The antibody Fv in this study covers a helix and the neighbouring loops and strands of a KTSC domain-containing protein from Bacteroidota, a surface that mixes aromatic, small and charged side chains. Every effect on binding described here rests on a computed assessment of the interface rather than an experiment, and the structures are computed too.

Target sequence: MIQMRRKRLTNKNKIYTPGSETTISLNYSPVSEVLEVEFTGGKIYHYLHVRPEVWEDYKTEVRMGGSSGAFVNARIKPFYDPVRLE

Starting design: VH: QVQLVQSGAEVKKPGASVKVSCKASGYGSLKENMNWVRQAPRQGLEWMGMIFPYDGLTRYAQKFKDRVTMTRDTSTSTVYMELSSLRSEDTAVYYCARDSPVTRNGQAIVYWGQGTLVTVSS VL: DIVMTQTPLSLSVTPGQPASISCRSSESLVSPGGGTYLYWYLHKPGQPPQLLIYLVSNRFSGVPDRFSGSGSGTDFTLKISRVEAEDVGVYYCMQTATGRNTFGGGTKVEIK

Predicted complex (target, then binder):
Amino acid sequence: MIQMRRKRLTNKNKIYTPGSETTISLNYSPVSEVLEVEFTGGKIYHYLHVRPEVWEDYKTEVRMGGSSGAFVNARIKPFYDPVRLE
Amino acid sequence: QVQLVQSGAEVKKPGASVKVSCKASGYGSLKENMNWVRQAPRQGLEWMGMIFPYDGLTRYAQKFKDRVTMTRDTSTSTVYMELSSLRSEDTAVYYCARDSPVTRNGQAIVYWGQGTLVTVSS
Amino acid sequence: DIVMTQTPLSLSVTPGQPASISCRSSESLVSPGGGTYLYWYLHKPGQPPQLLIYLVSNRFSGVPDRFSGSGSGTDFTLKISRVEAEDVGVYYCMQTATGRNTFGGGTKVEIK
Repeated sequence: MIQMRRKRLTNKNKIYTPGSETTISLNYSPVSEVLEVEFTGGKIYHYLHVRPEVWEDYKTEVRMGGSSGAFVNARIKPFYDPVRLE
Repeated sequence: QVQLVQSGAEVKKPGASVKVSCKASGYGSLKENMNWVRQAPRQGLEWMGMIFPYDGLTRYAQKFKDRVTMTRDTSTSTVYMELSSLRSEDTAVYYCARDSPVTRNGQAIVYWGQGTLVTVSS
Repeated sequence: DIVMTQTPLSLSVTPGQPASISCRSSESLVSPGGGTYLYWYLHKPGQPPQLLIYLVSNRFSGVPDRFSGSGSGTDFTLKISRVEAEDVGVYYCMQTATGRNTFGGGTKVEIK
């Protein structure tokens, strides 16, 4: 009766962070408000109840050449409990 | 340079509340987490919680979650810590303390306010 | 919340001799992406606490090289190779792995 396993988000909003030592990819579901972070080493986590404006800030930071690792360590991990997928 | 200036000492009675302010100066003062740490007489340091001043998101230590509220005023770069239902055990020096980058990806508490003595006595 | 246990409670050290302080966490401090979120602070009388070591083993700017940190997972150590008079104070380990930070109970270092 294992049923509600958490699955990776669809790739619609996925972005890659090839310059990061910390993250491989970021993804977000606006409908469910879930941030998905794939970390170096292959571990994948969901962070729940992440408002869309935090996702927009994250995308902006990465697009402007800022550190994905700094963002996740300062703005995400301190405030959101992780749910591990992998 | 970063400076954190706290409000002055307070004397309170049991059952009252206290609200300590911490004004930050320097660029980026709203974009780093602000922590509150206290030390009671002859006791160790005790982390109470933190706030991200830009959007007001908070996280509290389990011990204090029902009695502490952290808020901010972005227009003055000031954060506040309010502790309610005061007891004599809450007599302590209260510090605000701000995170700073120490690596490309890592943060640490680096900057500390001068401390605010709160005395709770009948 | 993660419990941080420090030993010893106090040290009395002859100047020039080494000191070693242990810190043990109730849970692993390794975060996603591989960082280990363990810090050391020194609280000298009359001053705010000051950062000594970040992320297990990295000395903060201006910290003398006689201070070194080591450890992994749940077991960590701060060493002072030669204790000097200016090193007197209470040393705290601290973790930030879960967003609910916690300090160890402190280790008082005195000169004898």

Antibody residues carry the prefix VH or VL and are numbered sequentially along each chain. Residues without a prefix belong to the target.

Relative to the starting design, would VH p.Arg59Glu with VL p.Gly99Gln be expected to raise or lower binding? Lower it, most likely, and by a lot. VH Arg59, in CDR-H2, lies against Phe79, hydrogen-bonds to its backbone and forms a salt bridge with Asp81. VL Gly99, in CDR-L3, only grazes Lys77 and Pro78. The variant has no reliable bound structure. Glutamate may repel Asp81, though crowding by the new glutamine could also contribute.

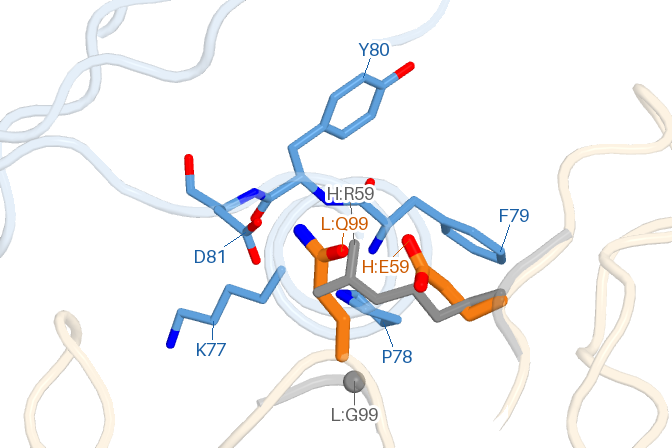
VH p.Arg59Glu and VL p.Gly99Gln, with old side chains gray, new ones orange, and target residues including Lys77, Phe79 and Asp81 blue. Throughout, dashed lines are the polar contacts of just the one model drawn; a bond that most other predictions lack is treated as absent in the text.

Does VH p.Asn33Val with VH p.Asn105Asp weaken binding? Yes, it is predicted to do so severely. VH Asn33, in CDR-H1, hydrogen-bonds to the Ala74 backbone and touches Phe79. VH Asn105, in CDR-H3, hydrogen-bonds to Thr22, Ser67 and the Ala70 backbone. The new contacts cannot be placed with confidence, but neither valine nor charged aspartate has a side chain that donates hydrogen bonds, so either could be responsible.

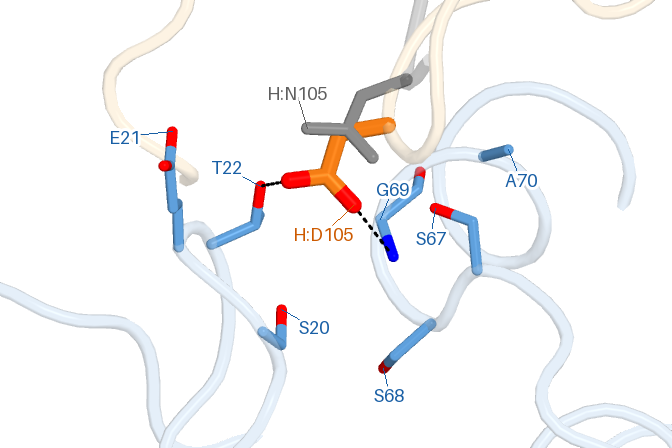
VH p.Asn105Asp beside target Thr22, Ser67 and Ala70.

What is the verdict on VH p.Leu57Glu with VH p.Thr58Arg? Strongly detrimental to predicted binding. In CDR-H2, VH Leu57 rests on Phe79 and Tyr80, while VH Thr58 only brushes Phe79. How the variant would sit is uncertain. Placing a charge against two aromatic rings is a plausible cost, but the arginine's share cannot be separated.

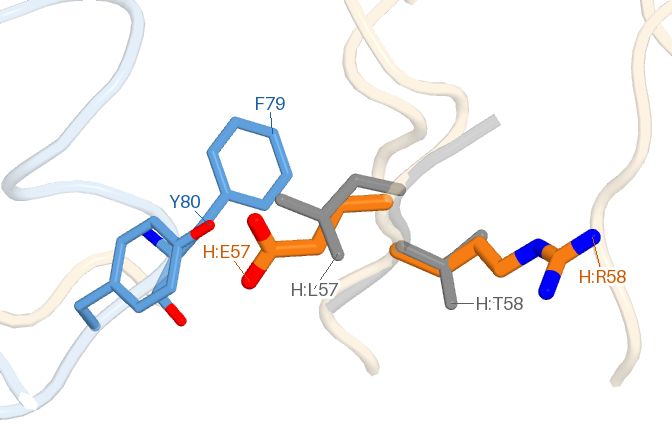
VH p.Leu57Glu and VH p.Thr58Arg near target Phe79 and Tyr80.

Would VH p.Asn105Ile alone be expected to raise or lower binding? Lower it greatly, most likely. No dependable model of the complex emerges, so the reason must be inferred: a branched hydrocarbon cannot replace the asparagine's hydrogen bonds to Thr22 and Ser67, and may fit poorly against Gly69.

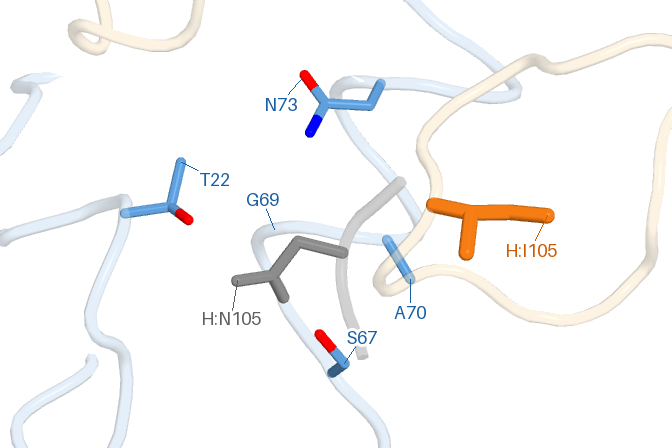
VH p.Asn105Ile beside target Thr22, Ser67 and Gly69.

Does VH p.Asn33Asp with VH p.Asn105Arg weaken binding? Yes, predicted binding falls steeply, and the new contacts cannot be trusted. Aspartate probably forfeits the hydrogen bond from VH Asn33 to the Ala74 backbone, while arginine may be too long for the niche beside Thr22 and Ser67. Either substitution could account for the loss.

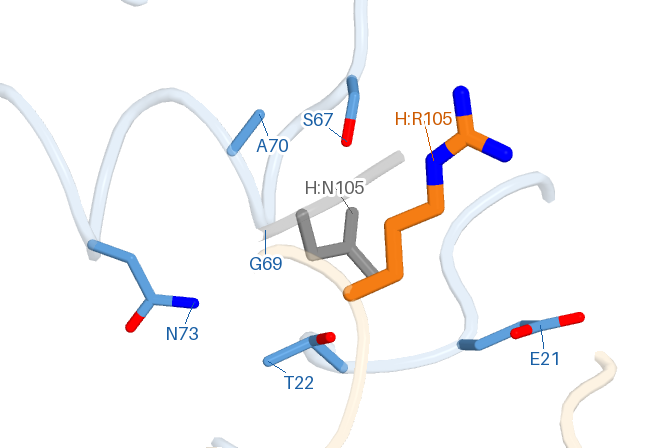
VH p.Asn105Arg near target Glu21, Thr22 and Ser67.

What is the verdict on VH p.Asn105Leu? Highly detrimental in the prediction, so the starting design remains the best so far. No convincing bound arrangement is found. Leucine is close to asparagine in size but cannot hydrogen-bond to Thr22 or Ser67, which suggests that filling the space is not enough.

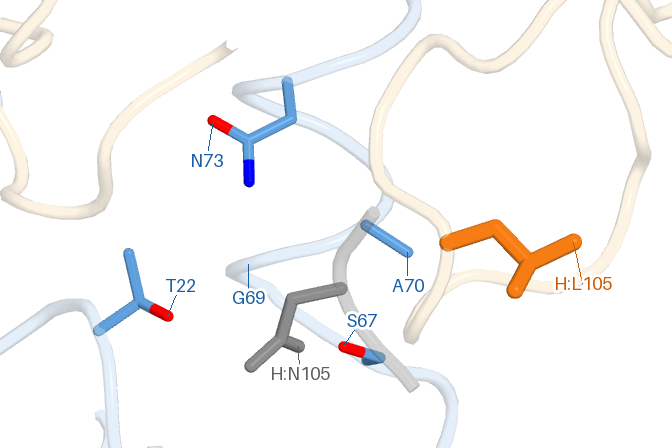
VH p.Asn105Leu beside target Thr22, Ser67 and Ala70.

Would VH p.Asn105Glu with VH p.Gln107Phe be expected to raise or lower binding? Raise it, most likely, and by a wide margin, so both are carried forward. VH Glu105 keeps the hydrogen bonds to Thr22 and Ser67 and the backbone bond to Asn73, although it now only leans on Ala70. Also in CDR-H3, VH Gln107 meets just Ala74, whereas VH Phe107 spreads over Ala70, Asn73 and Ala74. Elsewhere, VL Pro32 gains contact with Pro82. The small alanines plausibly leave a flat patch that suits a ring, but neither substitution is tested alone.

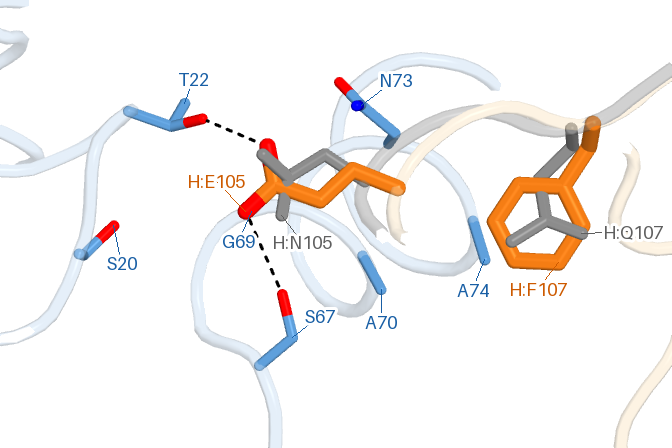
VH p.Asn105Glu and VH p.Gln107Phe with target Thr22, Ser67, Ala70, Asn73 and Ala74.

Does adding VH p.Lys31Phe with VH p.Phe52Gln weaken binding? No, it is predicted to strengthen it, and both join the best design so far. VH Lys31, in CDR-H1, has no lasting contact, while VH Phe31 nestles among Glu61, Ala70, Phe71, Ala74 and Arg75. In CDR-H2, VH Gln52 touches Arg75 and Phe79 just as the phenylalanine does. The newly covered helical surface is the likelier source of the gain, though the two changes come together.

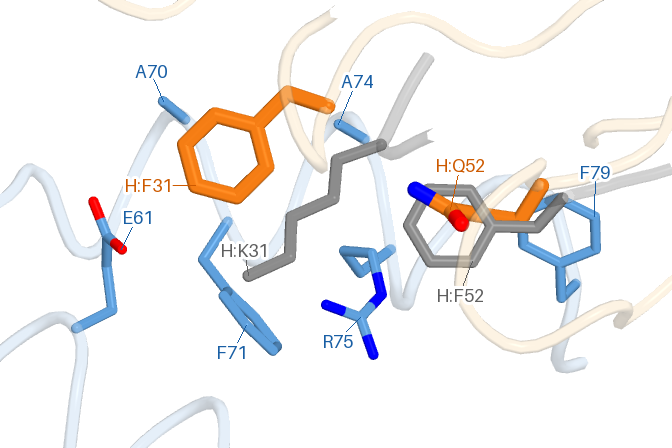
VH p.Lys31Phe and VH p.Phe52Gln with target Glu61, Phe71, Arg75 and Phe79.

What is the verdict on VH p.Glu105Leu? Very detrimental to computed binding, so glutamate stays. Leucine still touches Gly69 and keeps the backbone bond to Asn73, but the hydrogen bonds to Thr22 and Ser67 vanish, as does the one between VL Tyr37 and Asn73. The two target hydroxyls again appear to need a polar partner.

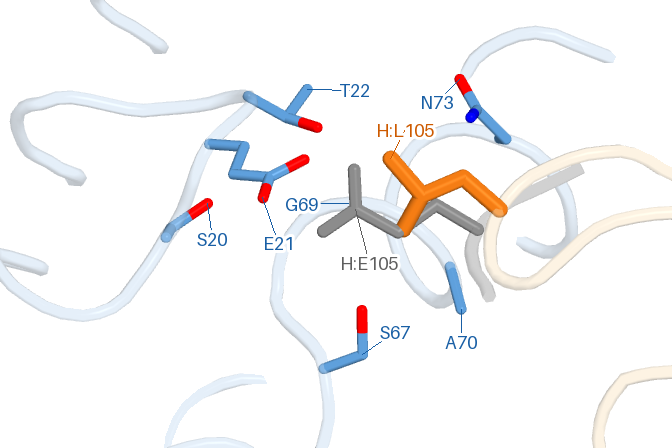
VH p.Glu105Leu near target Thr22, Ser67, Gly69 and Asn73.

Relative to the best design so far, would VH p.Gly106Gln be expected to raise or lower binding? Raise it, most likely, and the substitution is kept. The glycine, in CDR-H3, makes no persistent contact, and the glutamine merely skims Asn73. The contacts do not explain the gain, and an effect on the loop's shape is only a possibility.

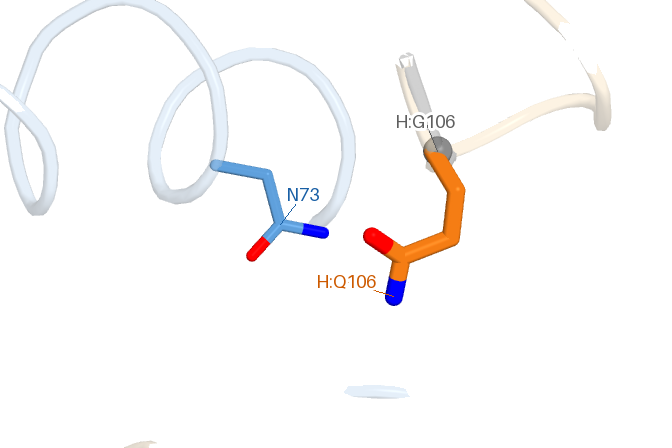
VH p.Gly106Gln beside target Asn73.

Does VL p.Tyr37Leu weaken binding? No, predicted binding looks about the same, and the substitution is not adopted. VL Tyr37, in CDR-L1, hydrogen-bonds to Asn73, whereas leucine makes no stable contact with the target. That hydrogen bond therefore seems to contribute little.

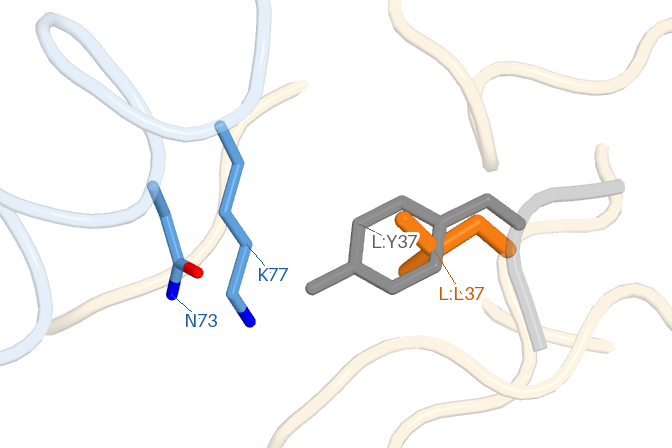
VL p.Tyr37Leu near target Asn73 and Lys77.

What is the verdict on VH p.Leu57Tyr with VH p.Phe107Ile? Severely detrimental to modelled binding, so neither is kept. VH Leu57 lies on Phe79 and Tyr80, and VH Phe107 on Ala70 and Ala74, but their replacements cannot be reliably located. Tyrosine may be too bulky for its spot, or isoleucine may cover the helix less well than a flat ring.

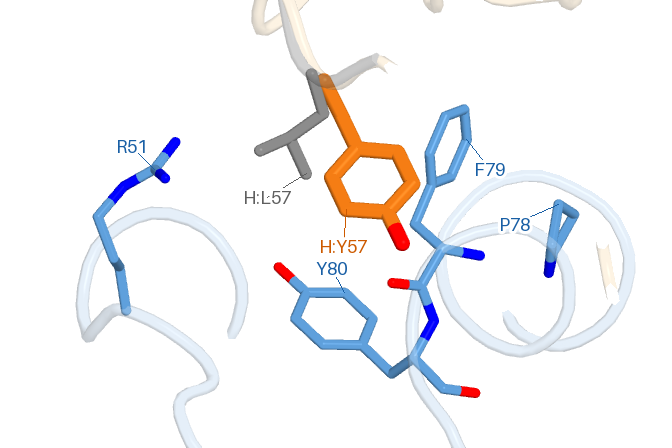
VH p.Leu57Tyr near target Pro78, Phe79 and Tyr80.

Would VH p.Arg104Met be expected to raise or lower binding? Neither; it would likely leave binding unchanged, and arginine stays. This CDR-H3 residue has only glancing contact with Glu21, Ser67 and Ala70, and methionine touches the last two just as lightly. Its charge appears to matter little here.

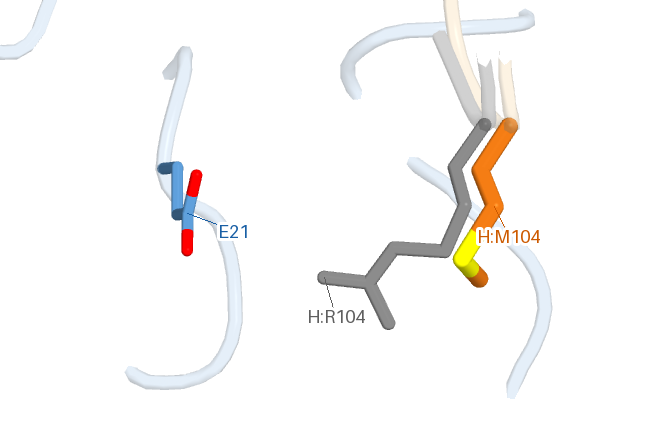
VH p.Arg104Met beside target Glu21.

Does VH p.Gln52Phe with VL p.Gly33Asp weaken binding? No, computed binding looks unaffected, and neither is carried forward. Either residue at VH position 52 contacts Arg75 and Phe79. VL Gly33, in CDR-L1, hardly reaches Phe39 and Tyr45, while aspartate presses on Thr22 and Phe39 and forms a salt bridge with Lys77. Hydrogen bonds appear from VH Arg104 to the Gly19 backbone and from VH Glu105 to Ser20, but are lost between VH Arg59 and Pro78, VL Pro32 and Lys77, and VL Tyr37 and Asn73. The gains and losses may cancel.

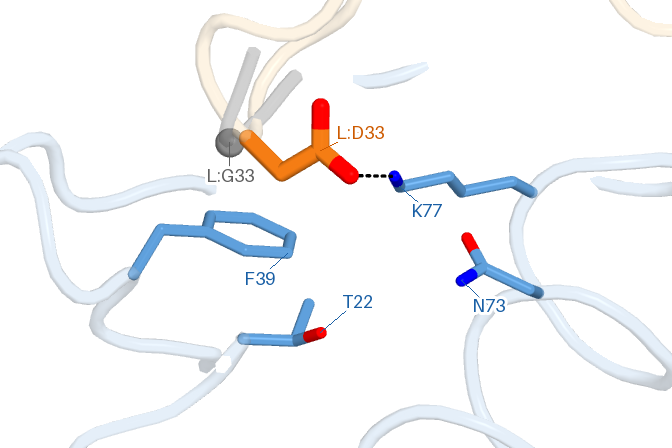
VL p.Gly33Asp with target Thr22, Phe39, Asn73 and Lys77.

What is the verdict on VH p.Phe31Tyr? Neutral for predicted binding, so phenylalanine stays. Tyrosine still lies against Glu61, Phe71 and Arg75 and adds a hydrogen bond to Glu61, but gives up contact with Ala70 and Ala74. This looks like an even trade.

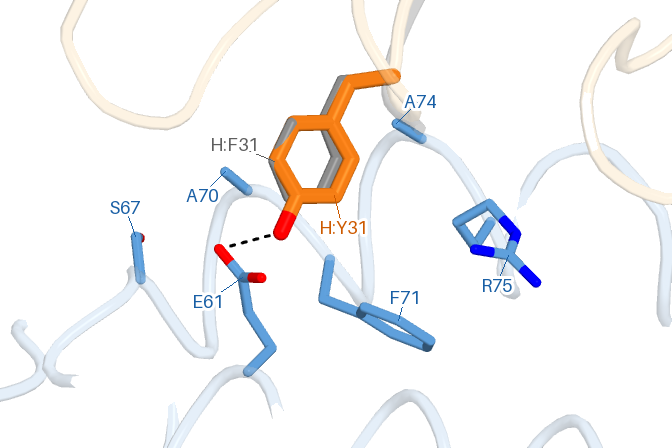
VH p.Phe31Tyr among target Glu61, Ala70, Phe71, Ala74 and Arg75.

The best design overall carries VH p.Lys31Phe, VH p.Phe52Gln, VH p.Asn105Glu, VH p.Gly106Gln and VH p.Gln107Phe, with VL unchanged. It is predicted to bind far better than the starting design, and its interface is modelled with confidence.

Final design: VH: QVQLVQSGAEVKKPGASVKVSCKASGYGSLFENMNWVRQAPRQGLEWMGMIQPYDGLTRYAQKFKDRVTMTRDTSTSTVYMELSSLRSEDTAVYYCARDSPVTREQFAIVYWGQGTLVTVSS VL: DIVMTQTPLSLSVTPGQPASISCRSSESLVSPGGGTYLYWYLHKPGQPPQLLIYLVSNRFSGVPDRFSGSGSGTDFTLKISRVEAEDVGVYYCMQTATGRNTFGGGTKVEIK

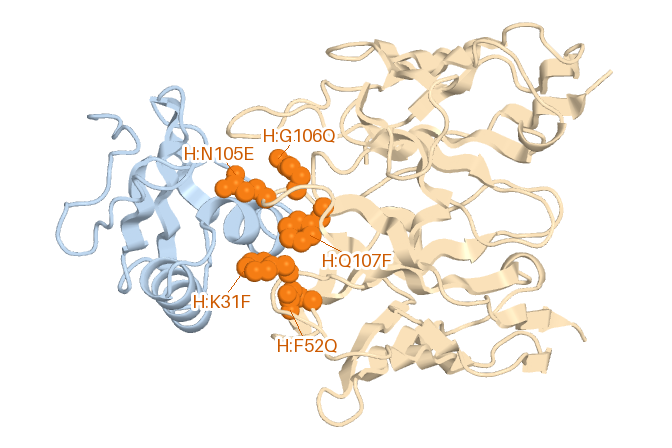
The whole final complex, with the target pale blue, the antibody pale orange and the side chains that differ from the start as orange spheres.

Against this target, the predictions favor aromatic rings over the helical patch around Ala70 and Ala74: phenylalanine or tyrosine at VH 31, and phenylalanine at VH 107. At VH 105 they favor a hydrogen-bonding partner for Thr22 and Ser67, glutamate in the best design, and at VH 106 glutamine over glycine. Phe79 is enclosed by VH Asn33, VH Met50, VH Gln52, VH Leu57 and VH Arg59, with salt bridges from VH Arg59 to Asp81 and from VH Asp55 to Arg75. VL Ser31 and VL Pro32 hold Lys77, while VL 37 and VH 104 tolerate the replacements tried.

The clearest thing to avoid is leucine or isoleucine at VH 105. On the less certain evidence of paired substitutions, the predictions also disfavor an acidic residue facing Asp81, glutamate or tyrosine at VH 57, isoleucine at VH 107, and replacing VH Asn33.